Engineer: The target is an HPt domain-containing protein from Sulfitobacter: MIDWEQVATLQTAVGRDDFSTIMCVFFKEVEEANAQLTMDVTTDQFRDILHFVKGSALSVGFVELSEQCAQAEGNFAGSQQITSFWKEILTSYEKSKEHFLSNTETCSAPIEQIEPRFRHS

The starting binder is: SMAELREKFLAKMARAQELAASEDPQAIQDFIDEIIQLIAELEEEVKKEGDDDELLLMIGTMRLRAKLLEKRKNEVIARQQ

Backbone model:
């Protein structure tokens, strides 16, 4: 569902505060794509959304979501299938987001995080 | 080449840390423009090689960094007004 090694890599690379902001931006972008798809979209627009979400999901470690986008990109044949493919993608997104947030709270009140507080030297 | 693109990607990640304390919106915008150029180069490589997970990861990471920098730039501008 989530590649926690990639999550840790990104968090280390950007720092805790920027990581929280990046995750909030990612969630907002997927939810804006969902809002766009409740309107009529062309097959080209759907492919653009899939490509965008696939890349963003890889970068933040949402590997199941990225794979679902890749599968839709490869298998989707026409506009009649957009709703069906996106429904599966959105389900994967929502599960992954819920799982991520239950292990960290990057976009809400401060609490536990997946990043350990180091005591090694 | 992939090695060259990877080097550019890592340089942009390091540069982002150097600019974190910048109060100069033009310096932030100049760096955003550099990120946009790298994204364009990465997208051209996707066209040549097809989808590659490392390329897509680099593109996604740079897009998210650019959005973060745009937000920071606007906050700096707002503070100066």
């Amino acid at each position: 569902m989530i590649d926690w090694e990639q999550v840790a890599t990104l968090q280390t690379a950007v720092g805790r505060d920027d990581f929280s902001t990046i995750m909030c931006v990612f969630f907002k972008e997927v939810e804006e794509a969902n809002a766009q798809l409740t309107m009529d979209v062309t097959t080209d627009q759907f492919r653009d959304i899939l490509h965008f979400v696939k890349g963003s999901a890889l970068s933040v470690g949402f590997v199941e979501l990225s794979e679902q986008c890749a599968q839709a990109e490869g298998n989707f044949a026409g506009s009649q299938q957009i709703t069906s493919f996106w429904k599966e993608i959105l389900t994967s997104y929502e599960k992954s987001k819920e799982h991520f947030l239950s292990n960290t709270e990057t976009c809400s009140a401060p609490i536990e995080q997946i990043e350990p507080r180091f005591r090694h030297s | 080449s992939m090695a060259e693109l990877r080097e550019k990607f890592l340089a942009k990640m390091a540069r982002a840390q150097e600019l974190a304390a910048s109060e100069d919106p033009q310096a932030i915008q100049d760096f955003i423009d550099e990120i946009i150029q790298l994204i364009a180069e990465l997208e051209e490589e996707v066209k040549k090689e097809g989808d590659d997970d490392e390329l897509l990861l680099m593109i996604g990471t740079m897009r998210l960094r650019a959005k973060l920098l745009e937000k920071r730039k606007n906050e700096v501008i707002a503070r100066q007004q």

All structures and binding effects here are computed, not measured.

The first step changes the binder's Q to F at position 17, where the glutamine only grazes target A13. Is this variant a stronger or weaker binder than the start?

Analyst: Weaker, by prediction. It has no reliably placed pose, so contacts can't explain the drop.

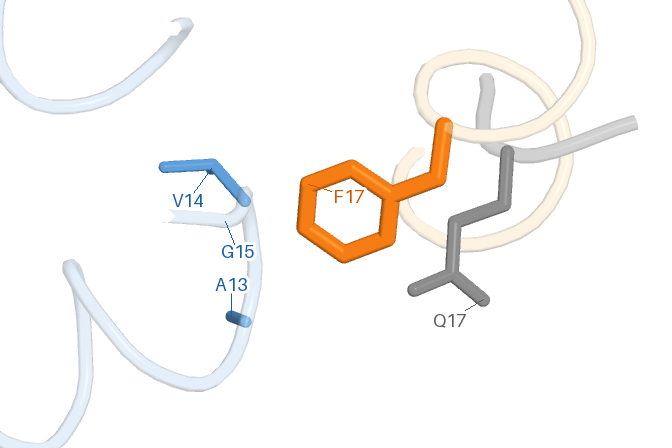
Q to F at position 17 on the earlier pose, with the old side chain gray, the new one orange and target A13, V14 and G15 blue. The close-ups each come from a single predicted structure, whose polar contacts are dashed; the text counts only contacts that most of the models share.

Engineer: Binder L64 rests against target I22, V25 and F26. Would L to V at position 64 make the binder better?

Analyst: Probably not; predicted binding is worse, and the pose becomes uncertain. Valine may be too short to fill that hydrophobic patch.

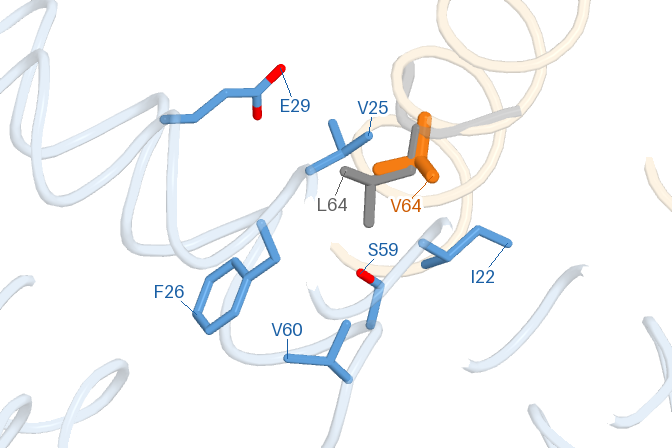
L to V at position 64 on the earlier pose, with target I22, V25 and F26.

Engineer: Next come G to N at position 60 and L to Y at position 68. The glycine skims target G55, S56 and S59, and the leucine lies against target D18, T21 and I22. Say whether the pair raises binding.

Analyst: It doesn't; computed binding is flat, so the start remains the running best. The binder sits differently, its N60 brushing target F52, G55 and S56 and its Y68 meeting target Q36. The tie therefore says little about how either fits the original pose.

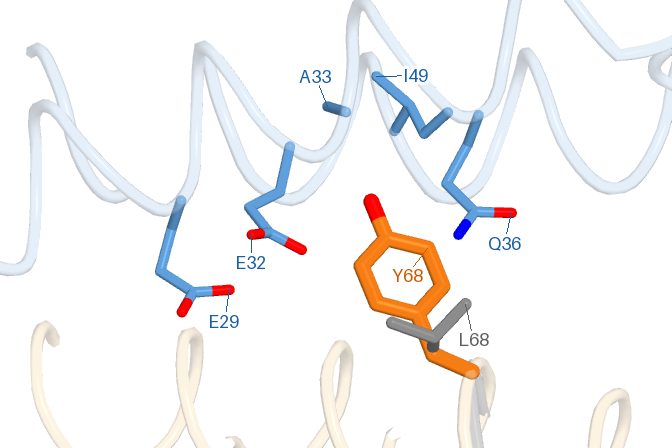
L to Y at position 68, with the old binder laid onto the new pose near target E32, A33 and Q36.

Engineer: Binder L57 lightly touches target Q6, L58 and S59, and binder T61 just reaches that same serine. Does L to S at position 57, with T to H at position 61, give better affinity than the running best has?

Analyst: No, poorer predicted affinity, with no dependable pose. Losing a hydrophobic side chain or adding a bulky ring could each be responsible.

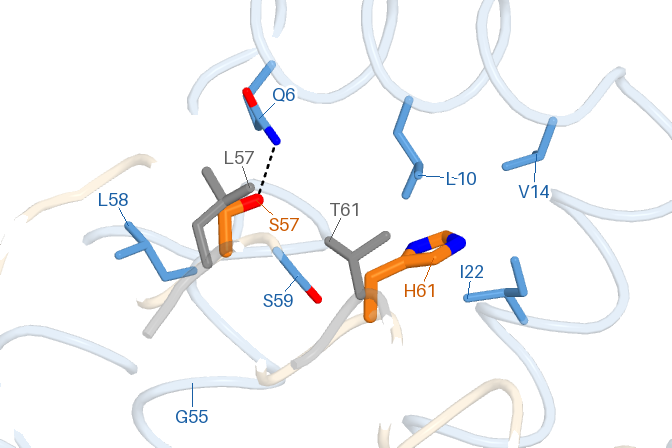
L to S at position 57 and T to H at position 61, with target Q6, L58 and S59.

Engineer: D51, in a binder loop, forms a salt bridge with target K54 but sits near the like charge of target E73. Is D to N at position 51 stronger or weaker?

Analyst: Weaker in the prediction, and its placement is unclear. A neutral amide removes both attraction and repulsion, so the attraction may matter more.

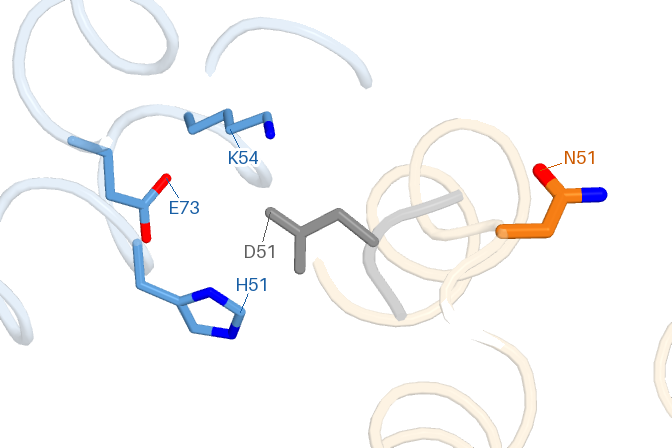
D to N at position 51 on the earlier pose, with target H51, K54 and E73.

Engineer: A16, in the binder's first helix, has no lasting contact with the target. Would A to V at position 16 make the binder better?

Analyst: Probably, yes, and by a large predicted margin, so it joins the running best. Valine has no lasting target contact either, but other residues adjust. Binder D51 meets target E73, binder D53 forms a salt bridge with target K54, and binder L56 trades target L58 for H51. Binder R65 loses its salt bridge to target D18, and binder K67 stops leaning on target E29. The effect seems indirect, perhaps through how the binder's helices fit together.

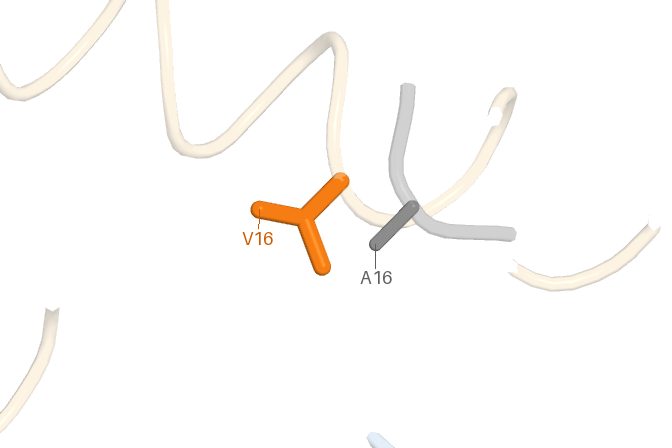
A to V at position 16, with no target residue close enough to draw.

Engineer: Now take R to Y at position 63 and R to K at position 72. Binder R63 lies against target F52, while binder R72 has no consistent partner. Say whether these raise binding.

Analyst: They do, as modelled, and both are carried forward. The tyrosine nestles against target E29, F52 and R117, hydrogen bonding to E29 and the R117 backbone. The lysine forms a salt bridge with target D18, while binder D53 leaves target L58. Either change could supply the gain.

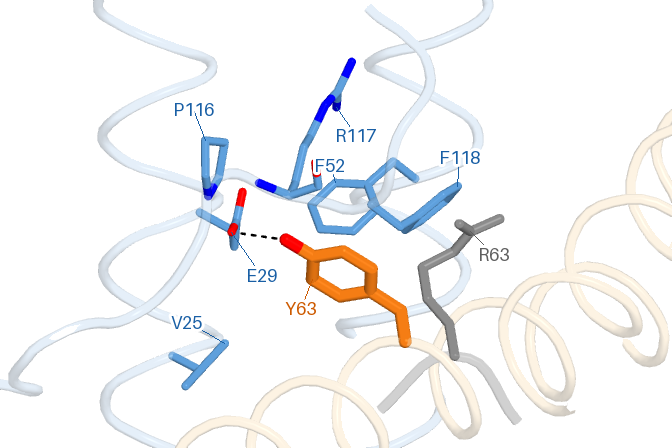
R to Y at position 63, with target E29, F52 and R117.

Engineer: That tyrosine now engages target E29, F52 and R117. Does Y to N at position 63 give better affinity?

Analyst: No, far poorer predicted affinity. Asparagine keeps only target F52. Among other shifts, binder E43 gains a hydrogen bond to target H51, and binder D53 loses its salt bridge. Tyrosine probably suits this site because its ring provides a broad surface and carries a hydroxyl to partners that asparagine can't reach.

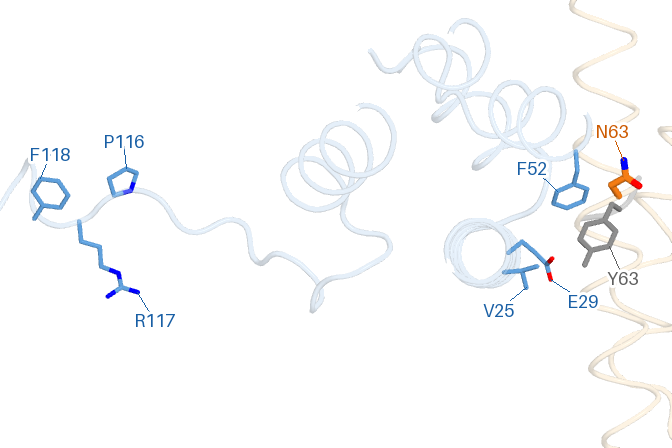
Y to N at position 63, with target E29, F52 and R117.

Engineer: Binder K72 pairs with target D18, and binder N74 has no regular target contact. With K to L at position 72 and N to R at position 74, is the binder stronger or weaker?

Analyst: Much weaker, by prediction, with no trustworthy pose. Leucine can't form the salt bridge, a plausible cost, though the arginine may contribute.

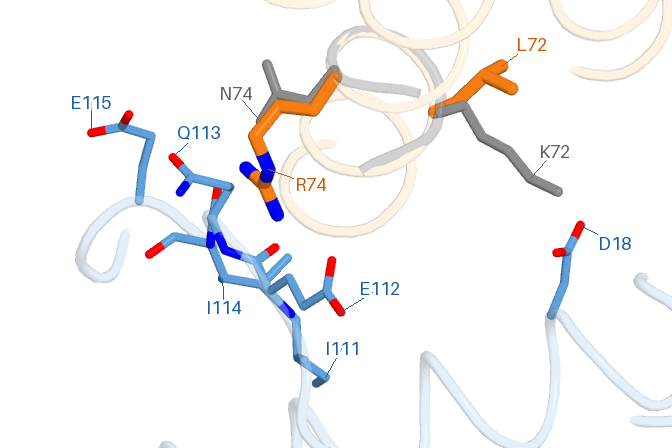
K to L at position 72 and N to R at position 74 on the earlier pose, with target D18, I111 and I114.

Engineer: Would I to E at position 36, with L to Q at position 68, make the binder better? The isoleucine, in its second helix, makes no sustained target contact, and the leucine covers target D18, T21 and I22.

Analyst: Probably not; it looks far worse in the prediction, and no clear pose emerges. Both changes replace hydrophobic side chains with polar ones, which might disturb the binder's fold, its interface or both.

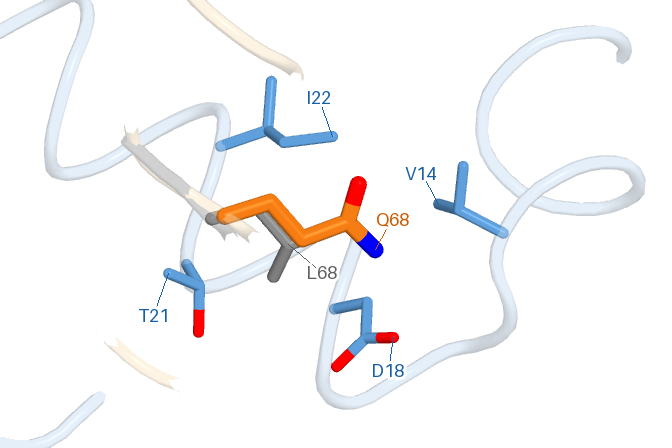
L to Q at position 68 on the earlier pose, with target D18, T21 and I22.

Engineer: Binder L64 still sits on target I22, V25 and F26. Say whether L to S at position 64 raises binding.

Analyst: It doesn't; it sharply lowers computed binding and leaves the pose unresolved. Together with the valine result, this suggests the patch needs a nonpolar side chain with leucine's reach.

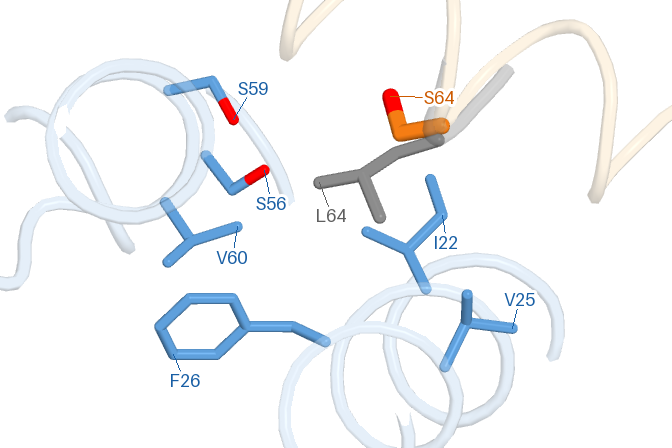
L to S at position 64 on the earlier pose, with target I22, V25 and F26.

Engineer: Binder K71 leans on target T21. Does K to I at position 71 give better affinity than the running best has?

Analyst: Yes, better predicted affinity, and the change is kept. The new side chain settles against I111 and I114 in a target loop. Those hydrophobic partners likely suit isoleucine better than they suit a charged lysine.

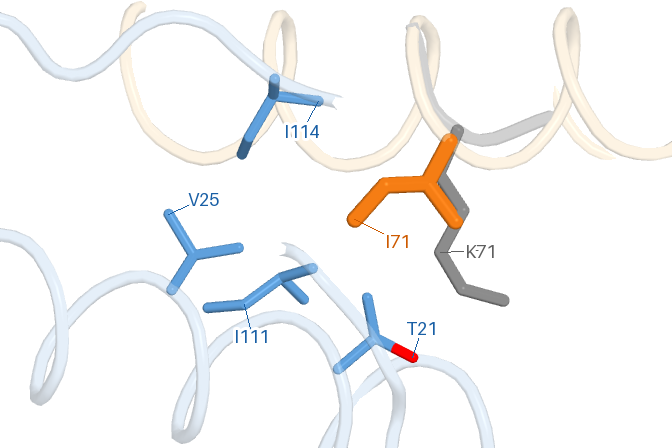
K to I at position 71, with target T21, I111 and I114.

Engineer: Take L to M at position 57 with Y to P at position 63. The leucine contacts target L58 and S59, and the tyrosine holds target E29, F52 and R117. Stronger or weaker?

Analyst: Much weaker, as modelled. Methionine keeps the leucine's partners and adds target Q6, but proline loses all of the tyrosine's. Binder D53 also loses its salt bridge, and binder L56 leaves target H51. Proline is the likelier culprit, since it can also distort a helix, but this step doesn't isolate it.

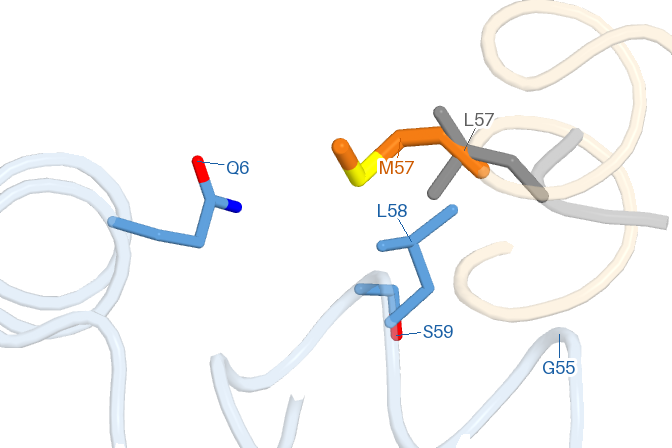
L to M at position 57, with target Q6, L58 and S59.

Engineer: Binder T61 makes only glancing contact with target S59. Would T to Y at position 61 make the binder better?

Analyst: Probably not; expected binding is far worse. The ring reaches target L10 and V14, binder E43 hydrogen bonds to target H51, and binder R65 pairs with target D18. However, binder Q17 loses its packing with target V14, binder D53 its salt bridge with target K54, and binder L56 its contact with target H51. The ring may make room for itself by shifting the binder off a better fit.

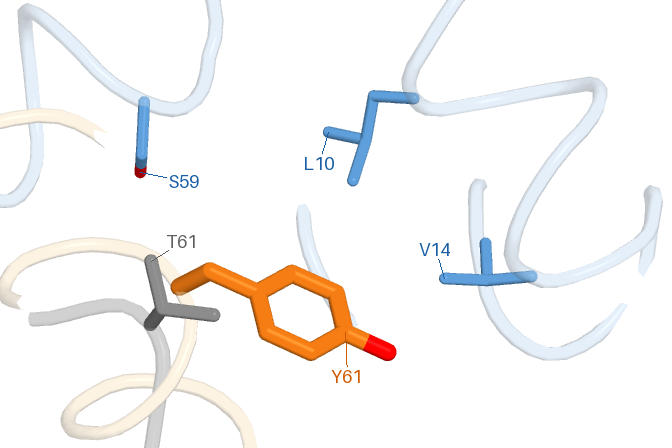
T to Y at position 61, with target L10, V14 and S59.

Engineer: Consider T to Q at position 61 and K to H at position 72. The threonine grazes target S59, and the lysine pairs with target D18. Say whether these raise binding.

Analyst: They don't; predicted binding falls steeply. Glutamine sits more fully against target S59, but histidine finds no stable partner, and binder Q17 no longer rests on target V14. Histidine is mostly uncharged, so the lost salt bridge may matter, as may the extra bulk at position 61.

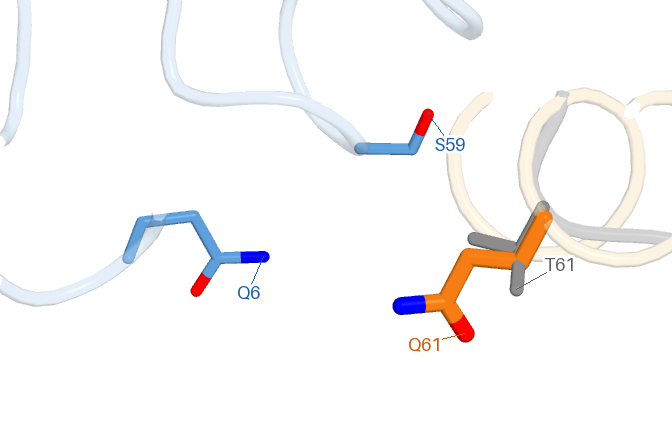
T to Q at position 61, with target Q6 and S59.

Engineer: Binder L64 covers target I22, V25 and F26, while binder K67 lies along target V25 and hydrogen bonds to the backbone of target E115. Does L to V at position 64, with K to Y at position 67, give better affinity?

Analyst: No, far poorer computed affinity, and no convincing pose. Valine was already unfavorable alone in the starting design, so the tyrosine's share is unknown.

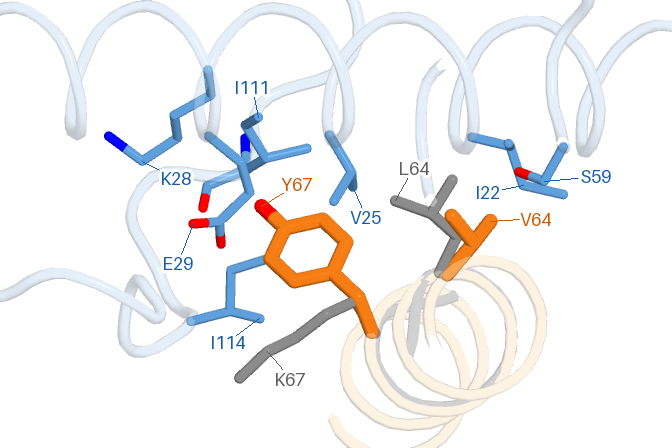
L to V at position 64 and K to Y at position 67 on the earlier pose, with target I22, V25 and E29.

Engineer: Which design ranks best overall?

Analyst: The one carrying A to V at position 16, R to Y at position 63, K to I at position 71 and R to K at position 72. It is predicted to bind far better than the start, with a confidently modelled interface. Its sequence is: SMAELREKFLAKMARVQELAASEDPQAIQDFIDEIIQLIAELEEEVKKEGDDDELLLMIGTMYLRAKLLEIKKNEVIARQQ

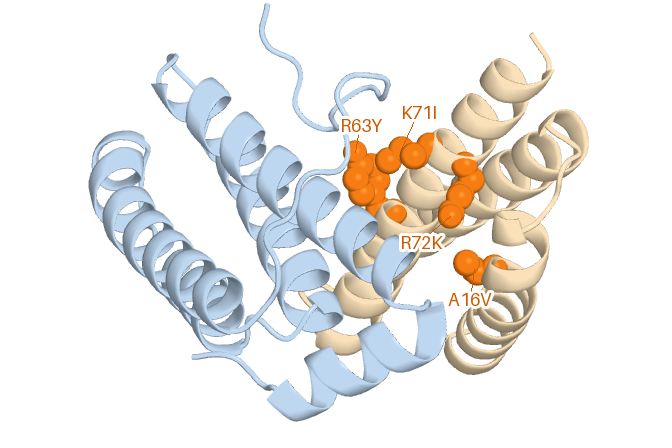
The final complex, with the target pale blue, the binder pale orange and side chains that differ from the start as orange spheres.

Engineer: What does this target want from a binder?

Analyst: The predictions favor an interface carried mainly by the binder's third helix. They favor leucine at 64 on target I22, V25 and F26, isoleucine at 71 against target I111 and I114, and tyrosine at 63, which combines packing on target F52 with hydrogen bonds to target E29 and R117. Binder L56, L57 and L68 extend the hydrophobic surface, though none was changed alone.

Around these, the best design places acidic D51 and D53 near target K54, lysine at 72 opposite target D18, and lysine at 67 by the backbone of target E115. Valine is strongly favored over alanine at binder position 16, apparently as indirect support.

The predictions argue against shortening binder residues 63 or 64, neutralizing 51, or putting phenylalanine at 17 or tyrosine at 61. Proline at 63 and loss of the charge at 72 also look unfavorable, though both appear only alongside other changes. New contacts seem to help only when they disturb little of the existing fit.